Side-chain changes in an antibody Fv directed at Megamonas acylphosphatase

The site on acylphosphatase from Megamonas posed a problem of mixed chemistry. It consisted largely of loops, with short stretches of helix and strand, and it set positively charged arginines and polar backbone groups beside phenylalanine and isoleucine side chains. A binder at such a surface has to cover the hydrophobic groups while compensating the polar ones for the water they lose. All structures and effects on binding described here were computed, and none was measured.

Target sequence: MTDVKRYKAILTGRVQGVGLRFFTMENASKLGLTGWVKNMADGTVHLEVQGEDSVITEFVNIIKKGNFIINVETFDAEEIPVIEEEKAFIIRN

Starting Fv: VH: QVQLQQSGPRLVRPSQTLSLTCAISGDSVTNEDVMWSWIRQSPSRGLEWLGRTAYTKGWYNDYAVSVKSRITVNPDTSRNQFTLQLNSVTPEDTALYYCARSRVGDKSGIGNALDYWGQGTLVTVSS VL: QSALTQPASVSGSPGQSITISCTGTSSDIQLGESVNWYQQHPDKAPKVLLYEVSKRPSGVSSRFSGSKSGNTASLTISGLQAEDQADYHCSSLDEWDHIVFGGGTKLTVL

A model of the two together, with the target as the first chain:
């Protein structure tokens, strides 16, 4: 039996205005993960991600690597309770 | 103090390429904390963001979907400027064109707002 | 084809307060925390009035305030003055972090 896990995370760096939310949604969807990503007023990006823990680890590594314009300086994650019936990874505003 | 000075022709014929230049003083086109944008304004469409260039670990360009097939934004480090090229123009491209700067990252001073603007260049596309 | 809807015009008398709204135009366009407001006087480039919904840059009067509720941001101008007569533009980021603008609002001070 695989264990589904959920994490919340706070991202800092060159993370707003550089397409990070779309990059995050696209990669989470490709990996079959659910959750959401949001720009925060303090310049950080918050996300929640749910799925199999090994797949979440792969996702986190992709996001930390970023691309030539996205630069994640810190990625602070904390496990939170799983929610039922989440079907997609979405951008929140 | 940052200043953006625009130049370029004000009349362009249909099917030709619109070219404008934005010269930067008081900042560098390679400043990694900012992006350099082109915006246009017309009575029928209001303000419309067209595209941007930024320097990080290399040059980054990003364009609005509406013009993506026709637009190029080119930085020039030796002259500290950036240019707009818009190919295959029609009368619908008639507008007041602006260059502008925005900041990026979580080390904010003005968020992601366009904080410095050029003086504007009215470009008419007409035969 | 504005992603954000603003009223085309608003009017008020000196000393009154007025509010200009800015609303996402589709279910996929939702306002986030990166809502900016610009003031544009005739023949001038736009100038940042508010950023991040409600924050004022240095030098902007406290008569200008901003808020957001649901998918609508609001600019409120209190103690209306003749020099407030201008066009006002809201902007936000779409899901690709491209800048999108409202259609603009012409404020007339009567």
């Amino acid at each position: 039996m695989t264990d589904v896990k959920r994490y919340k995370a706070i991202l800092t760096g060159r993370v707003q205005g550089v397409g990070l939310r779309f990059f995050t949604m696209e990669n989470a969807s490709k990996l079959g993960l659910t959750g959401w990503v949001k720009n925060m007023a303090d310049g950080t990006v918050h996300l929640e991600v749910q799925g199999e823990d090994s797949v979440i680890t792969e996702f986190v590594n992709i996001i930390k690597k970023g691309n030539f314009i996205i630069n994640v300086e810190t990625f602070d994650a904390e496990e939170i309770p799983v929610i039922e019936e989440e079907k997609a990874f979405i951008i929140r505003n | 103090q940052v200043q953006l000075q625009q130049s370029g022709p004000r009349l362009v014929r249909p099917s030709q390429t619109l070219s404008l230049t934005c010269a930067i003083s008081g900042d560098s086109v390679t400043n990694e904390d900012v992006m350099w944008s082109w915006i246009r304004q017309s009575p029928s469409r209001g303000l419309e963001w067209l595209g941007r260039t930024a320097y990080t670990k290399g040059w980054y360009n990003d364009y609005a979907v509406s013009v993506k097939s026709r637009i190029t934004v080119n930085p020039d480090t030796s002259r500290n400027q950036f240019t707009l090229q818009l190919n295959s123009v029609t009368p619908e491209d008639t507008a007041l064109y602006y260059c502008a700067r925005s900041r990026v990252g979580d080390k904010s001073g003005i968020g992601n707002a366009l904080d410095y603007w050029g003086q504007g260049t009215l470009v008419t596309v007409s035969s | 084809q504005s992603a954000l809807t603003q009223p085309a015009s608003v009017s008020g008398s000196p000393g009154q307060s007025i509010t200009i709204s800015c609303t996402g135009t589709s279910s996929d366009i939702q306002l986030g925390e990166s809502v900016n407001w610009y003031q544009q006087h005739p023949d001038k480039a736009p100038k940042v009035l508010l950023y991040e919904v409600s924050k004022r840059p240095s030098g902007v009067s406290s008569r200008f305030s901003g808020s957001k509720s649901g998918n609508t941001a609001s600019l409120t101008i209190s103690g209306l003055q003749a020099e407030d007569q201008a066009d006002y533009h809201c902007s936000s980021l779409d899901e690709w972090d491209h800048i999108v603008f409202g259609g603009g609002t012409k404020l007339t001070v009567l």

The prefixes H: and L: mark the binder's heavy and light chains, and residues without a prefix belong to the target. Numbering is sequential along each chain and follows no antibody scheme. Each variant was made from, and compared with, the best design up to that point, called the template.

1. Were the binder to take on H:T56F + H:K107P + L:E33A + L:E95S, the predicted result would be about the same binding. In CDR-H2, H:Thr56 had rested against Arg14 and Ile69 and hydrogen-bonded to the Phe68 backbone; phenylalanine kept the packing but lacked the bond. H:107 made no persistent contact in either form, L:Ala33 stayed against Ala41, and L:Ser95 still grazed Phe22 and Ile91, though no longer Met25. The larger ring may have offset the lost bond, but the combined changes could also have masked one another. The starting design remained the template.

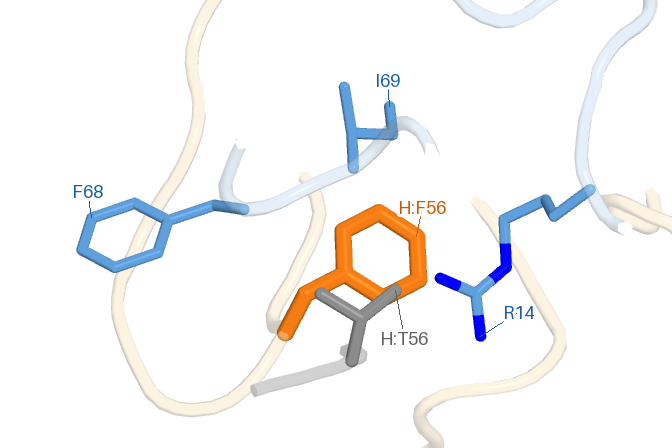
H:T56F beside Arg14, Phe68 and Ile69, with the old side chain in gray, the new one in orange and target residues in blue. Throughout, dashed lines are the polar contacts of just the one model drawn; the description keeps to bonds found in a majority of the models.

2. In the model, L:G32K appeared to leave the binder worse at binding the target. L:Gly32, in CDR-L1, had only brushed the target's C-terminal Asn93, and the lysine variant could not be placed reliably on the target. So faint a contact did not explain the loss, although the loop may have needed the small size or backbone freedom of glycine. The change was dropped.

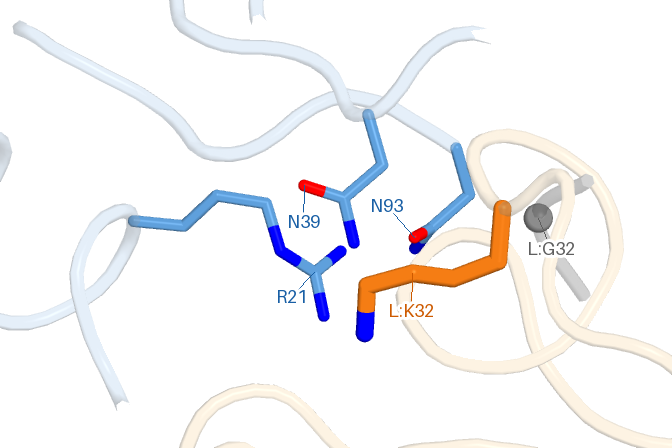
L:G32K, overlaid on the template's pose, with target Arg21, Asn39 and Asn93.

3. With H:G105A + L:L31K + L:D94E + L:D97A, the binder was expected to bind less tightly. In CDR-L3, L:Asp97 had hydrogen-bonded to the backbone of Gly17, Val18 and Gly19 and formed a salt bridge with Arg21, while the backbone of L:Asp94 had also bonded to Arg21. L:Leu31 had merely grazed Asn93, and H:Gly105 had made no lasting contact. The variant gave no dependable complex and was set aside. Removal of the L:Asp97 carboxylate was a plausible cause, but this variant did not isolate it.

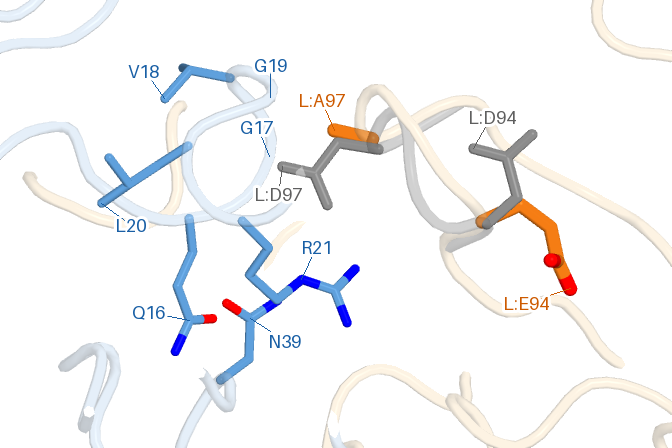
L:D97A and L:D94E, overlaid on the template's pose, with target Gln16 to Arg21 and Asn39.

4. Under L:G32S, the interface was predicted to become weaker. Where L:Gly32 had lightly touched Asn93, serine, like lysine, left the binder's position uncertain. Because serine is small and uncharged, the charge and length of lysine were unlikely to be the whole explanation. Both results suggested a backbone shape or a tight space that suited glycine, which stayed in the template.

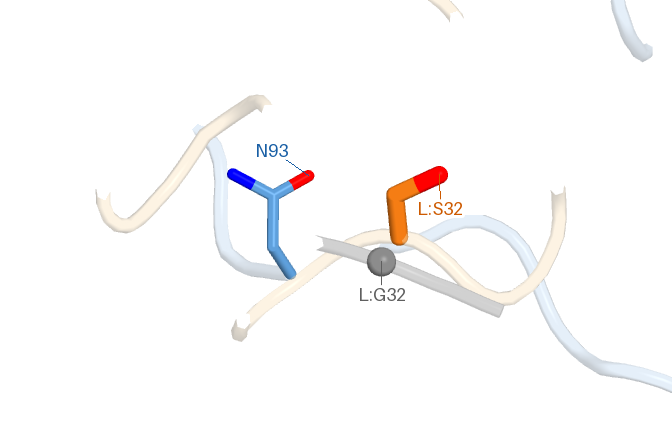
L:G32S, overlaid on the template's pose, with target Asn93.

5. Computed binding strength for the H:T56Q variant seemed about level with the template. Glutamine kept the packing against Arg14 and Ile69 and exchanged threonine's hydrogen bond to the Phe68 backbone for one to Arg14. Nearby, H:Tyr60 lost its contact with Phe68. One polar interaction apparently stood in for another without net gain, and the template was unchanged.

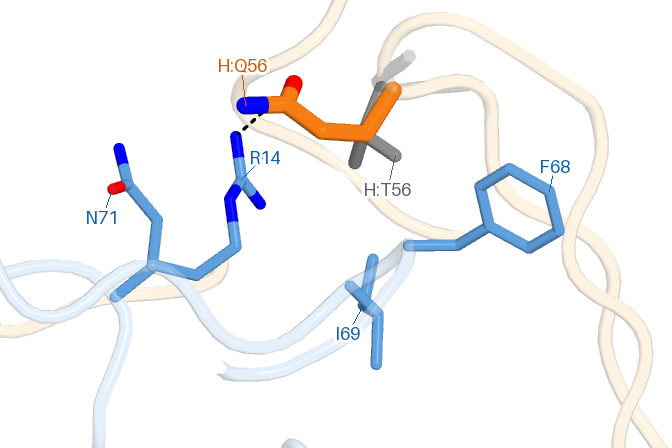
H:T56Q with target Arg14, Phe68, Ile69 and Asn71.

6. Were the binder to take on H:T56A + H:G105A + L:L93Y + L:D94P, the modelled result would be weaker binding. No trustworthy complex emerged, so only the old contacts offered clues. Alanine removed the hydroxyl of H:Thr56, which had bonded to Phe68, and tyrosine added bulk where L:Leu93 had skimmed Gly17, Arg21 and Asn39. Proline may have distorted CDR-L3 where the L:Asp94 backbone had bonded to Arg21, while H:Gly105 had no steady contact to lose. No single change could be blamed, and none was kept.

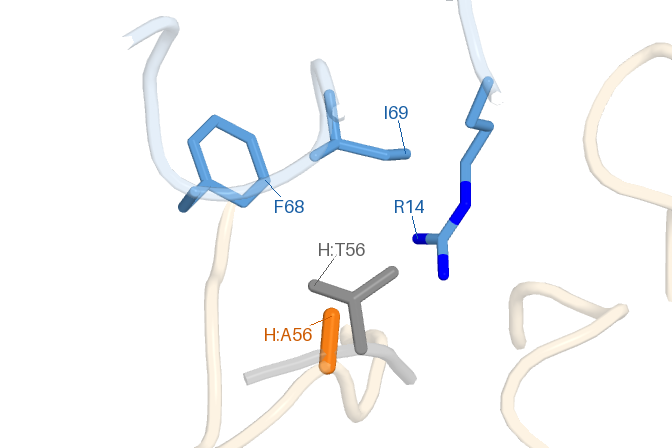
H:T56A with target Arg14, Phe68 and Ile69.

7. In the model, L:D97Y appeared to make the Fv a poorer binder. The change removed the carboxylate that had engaged both Arg21 and the backbone from Gly17 to Gly19, and the variant had no well-defined placement. Backbone amides next to an arginine form a natural site for a compact anion, which a bulky neutral ring would be expected to fill badly. This single change supported the suspicion raised by variant 3, and L:Asp97 was retained.

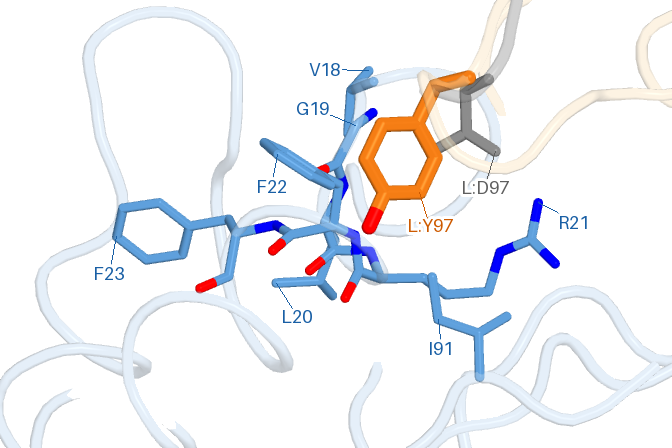
L:D97Y, overlaid on the template's pose, with target Val18 to Phe23 and Ile91.

8. With L:W96R, the binder was expected to bind far more tightly. This CDR-L3 position lay against Phe22, on a target helix, both as tryptophan and as arginine, and elsewhere H:Tyr60 lost contact with Phe68. The contacts alone therefore did not account for the large gain. Arginine can lay its long chain and flat, charged tip against an aromatic ring, so a cation–π interaction with Phe22 was one possible reason. The variant became the template.

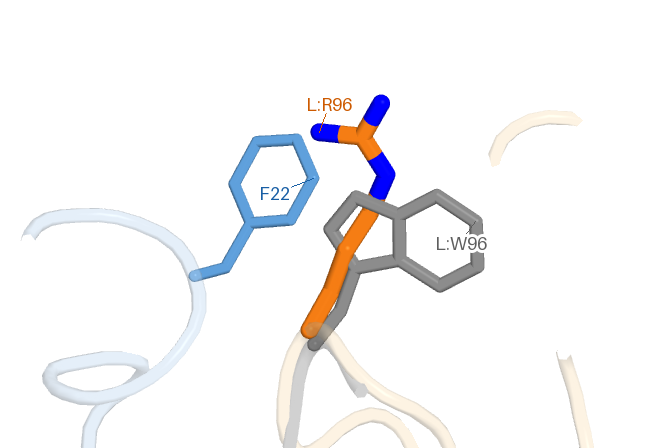
L:W96R with target Phe22.

9. Under L:R96Y, the modelled interface became weaker. Tyrosine still met Phe22, but the neighbouring L:Glu95 lost its packing against Ile91. With both tryptophan and tyrosine ranking below arginine, an aromatic partner for Phe22 seemed less useful than a flexible, positively charged one. L:Arg96 was kept.

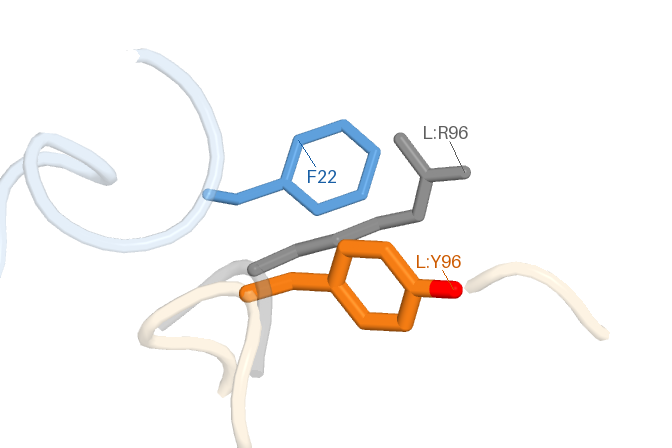
L:R96Y with target Phe22.

10. Predicted binding strength for the H:T56Y variant was higher than for the template. Threonine had lain against Ile69 and bonded to the Phe68 backbone, whereas tyrosine spread across Arg14, Ile69 and Asn71 and hydrogen-bonded to Asn71. Glutamine had brought no gain here, nor had phenylalanine in combination with other changes, so the benefit probably came from joining a broad ring to a hydroxyl that could reach Asn71. H:Tyr56 was carried forward.

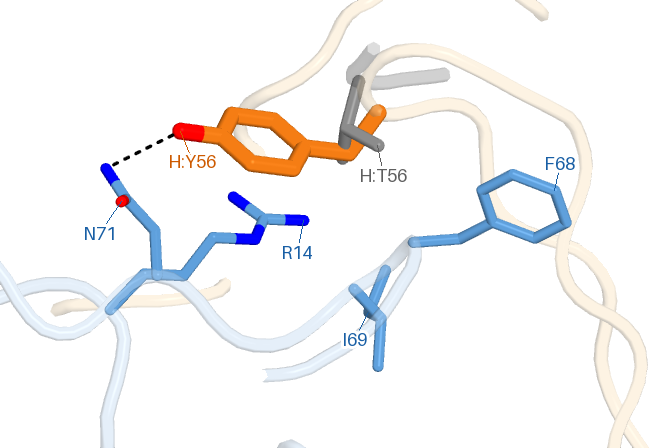
H:T56Y with target Arg14, Phe68, Ile69 and Asn71.

11. Were the binder to take on H:M35F + H:K57Y + L:Q30G + L:E33N, the predicted result would be improved binding. In CDR-H1, H:Phe35 met Ile69 as methionine had, while H:Tyr57 only grazed Phe68, where lysine had grazed Phe68 and Asn71. In CDR-L1, L:Gly30 replaced glutamine's packing against Asn93 with a backbone hydrogen bond, and L:Asn33 bonded to Arg21 where glutamate had touched Ala41. In addition, L:Leu31 settled against Ile91 and Arg92 and H:Tyr56 reached Phe68, although the L:Asp94 backbone lost its bond to Arg21. A closer fit of CDR-L1 to the target's C-terminal segment may have contributed, but no change could be credited alone. All four entered the template.

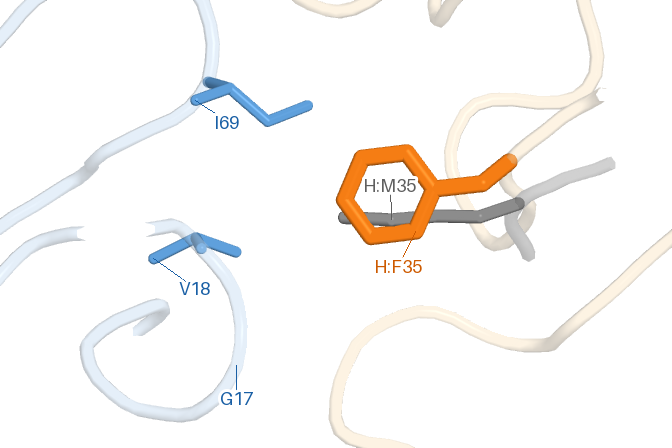
H:M35F with target Gly17, Val18 and Ile69.

12. In the model, H:F35W + L:L31Y + L:R96I + L:D97W appeared to leave the binder far worse at binding the target. Every replaced residue had been in contact: H:Phe35 with Ile69, L:Leu31 with Ile91 and Arg92, L:Arg96 with Phe22, and L:Asp97 with Arg21 and the loop from Gly17 to Gly19. The variant could not be positioned with confidence. Earlier single changes pointed to the loss of the charged CDR-L3 residues, though the larger rings at H:35 and L:31 may have added crowding. The template stood.

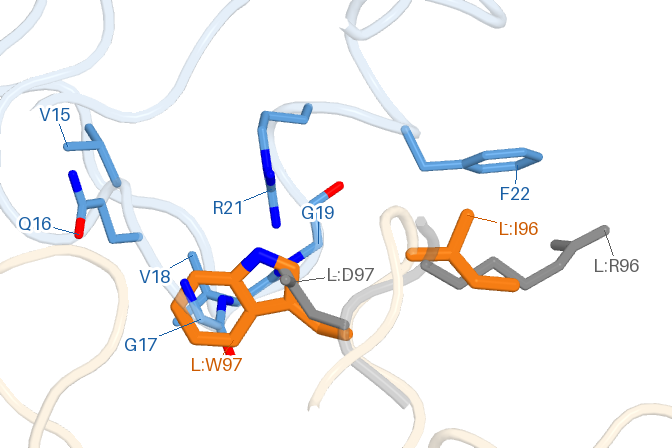
L:D97W and L:R96I, overlaid on the template's pose, with target Val15 to Gly19, Arg21 and Phe22.

13. With L:G30K, the binder was expected to bind less tightly. Lysine lay against Asn93 but lacked glycine's backbone hydrogen bond to it. L:Leu31 also came away from Ile91 and Arg92, and H:Tyr56 from Phe68. Other interactions appeared, namely a salt bridge from H:Asp33 to Arg14, contact between L:Asn33 and Ala41, and the restored L:Asp94 backbone bond to Arg21, but these apparently did not compensate. Glycine may have allowed CDR-L1 to sit closer to the target, and it was retained.

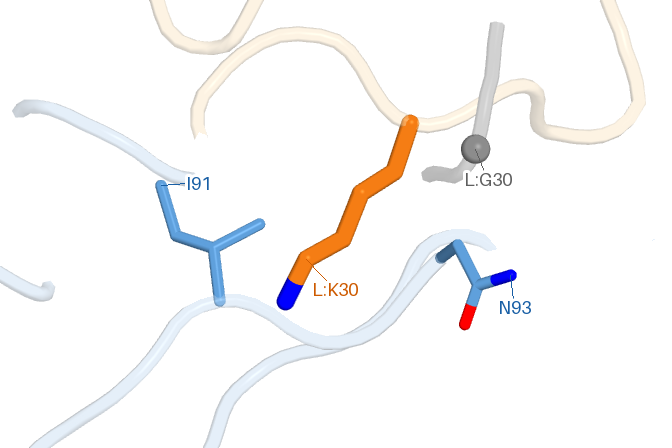
L:G30K with target Ile91 and Asn93.

14. Under H:Y56F + L:L31I + L:G32E + L:R96N, the interface was predicted to become much weaker. Phenylalanine lacked the hydroxyl for bonding to Asn71, isoleucine reshaped the side chain that had met Ile91 and Arg92, glutamate replaced the glycine near Asn93, and asparagine shortened the partner of Phe22. No reliable complex was obtained. Other substitutions at L:32 and L:96 had been unfavorable on their own, making those positions likely contributors, but the effects could not be separated. None of the changes was kept.

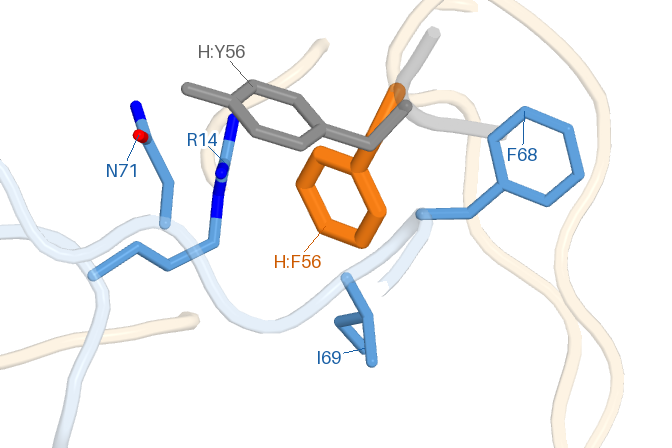
H:Y56F with target Arg14, Phe68, Ile69 and Asn71.

15. Computed binding strength for the L:R96V variant seemed far lower than for the template. Valine still touched Phe22, but H:Tyr56 lost contact with Phe68, and L:Leu31 lost Arg92 while gaining a backbone hydrogen bond to Arg21. Hydrophobic contact with Phe22 again appeared insufficient, and the short, branched side chain may have altered how the whole Fv sat on the target. L:Arg96 remained.

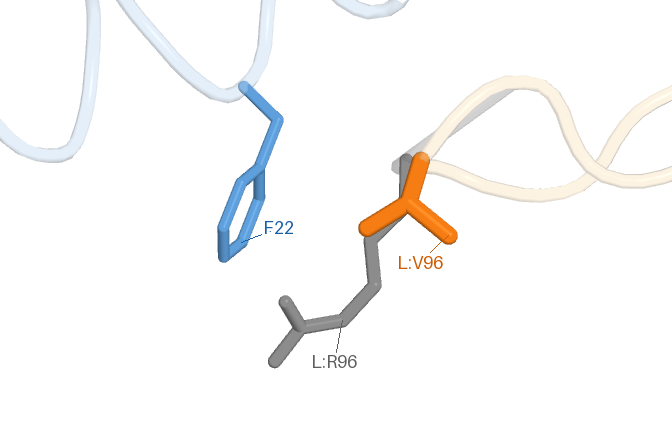
L:R96V with target Phe22.

The best design overall was variant 11, which carried H:M35F + H:T56Y + H:K57Y + L:Q30G + L:E33N + L:W96R relative to the start. It was predicted to bind far better than the starting Fv, and its interface was modelled with confidence.

Final Fv: VH: QVQLQQSGPRLVRPSQTLSLTCAISGDSVTNEDVFWSWIRQSPSRGLEWLGRTAYYYGWYNDYAVSVKSRITVNPDTSRNQFTLQLNSVTPEDTALYYCARSRVGDKSGIGNALDYWGQGTLVTVSS VL: QSALTQPASVSGSPGQSITISCTGTSSDIGLGNSVNWYQQHPDKAPKVLLYEVSKRPSGVSSRFSGSKSGNTASLTISGLQAEDQADYHCSSLDERDHIVFGGGTKLTVL

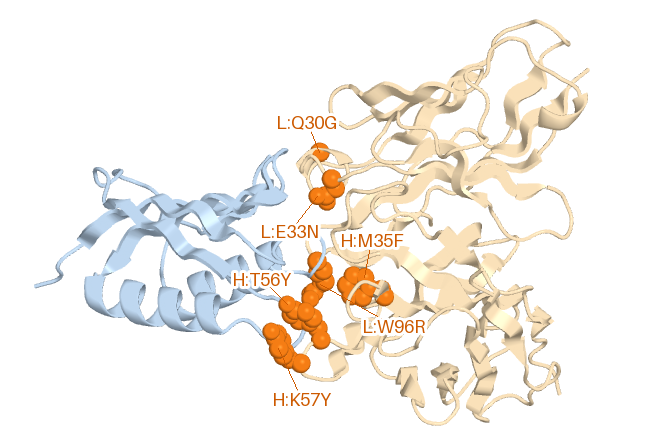
The whole final complex, with the target in pale blue, the binder in pale orange and the side chains that differ from the start as orange spheres.

Against this target, the predictions favored a pair of charged residues in CDR-L3: aspartate at L:97, to engage Arg21 and the backbone of the Gly17 to Gly19 loop, and arginine at L:96, to lie against Phe22. On the heavy chain they favored tyrosine at H:56, which covered Arg14, Phe68 and Ile69 while bonding to Asn71, with H:Phe35 and H:Tyr60 also gathered around Ile69. In CDR-L1 they favored glycine at L:30 and L:32, in a loop that presented L:Leu31 to Ile91 and Arg92 and L:Asn33 to Arg21. The support for H:Phe35, H:Tyr57 and L:Asn33 came only from a combined variant. The predictions argued against replacing the L:97 carboxylate with a neutral or bulky group, putting aromatic or short hydrophobic residues at L:96, and adding side chains at L:30 or L:32.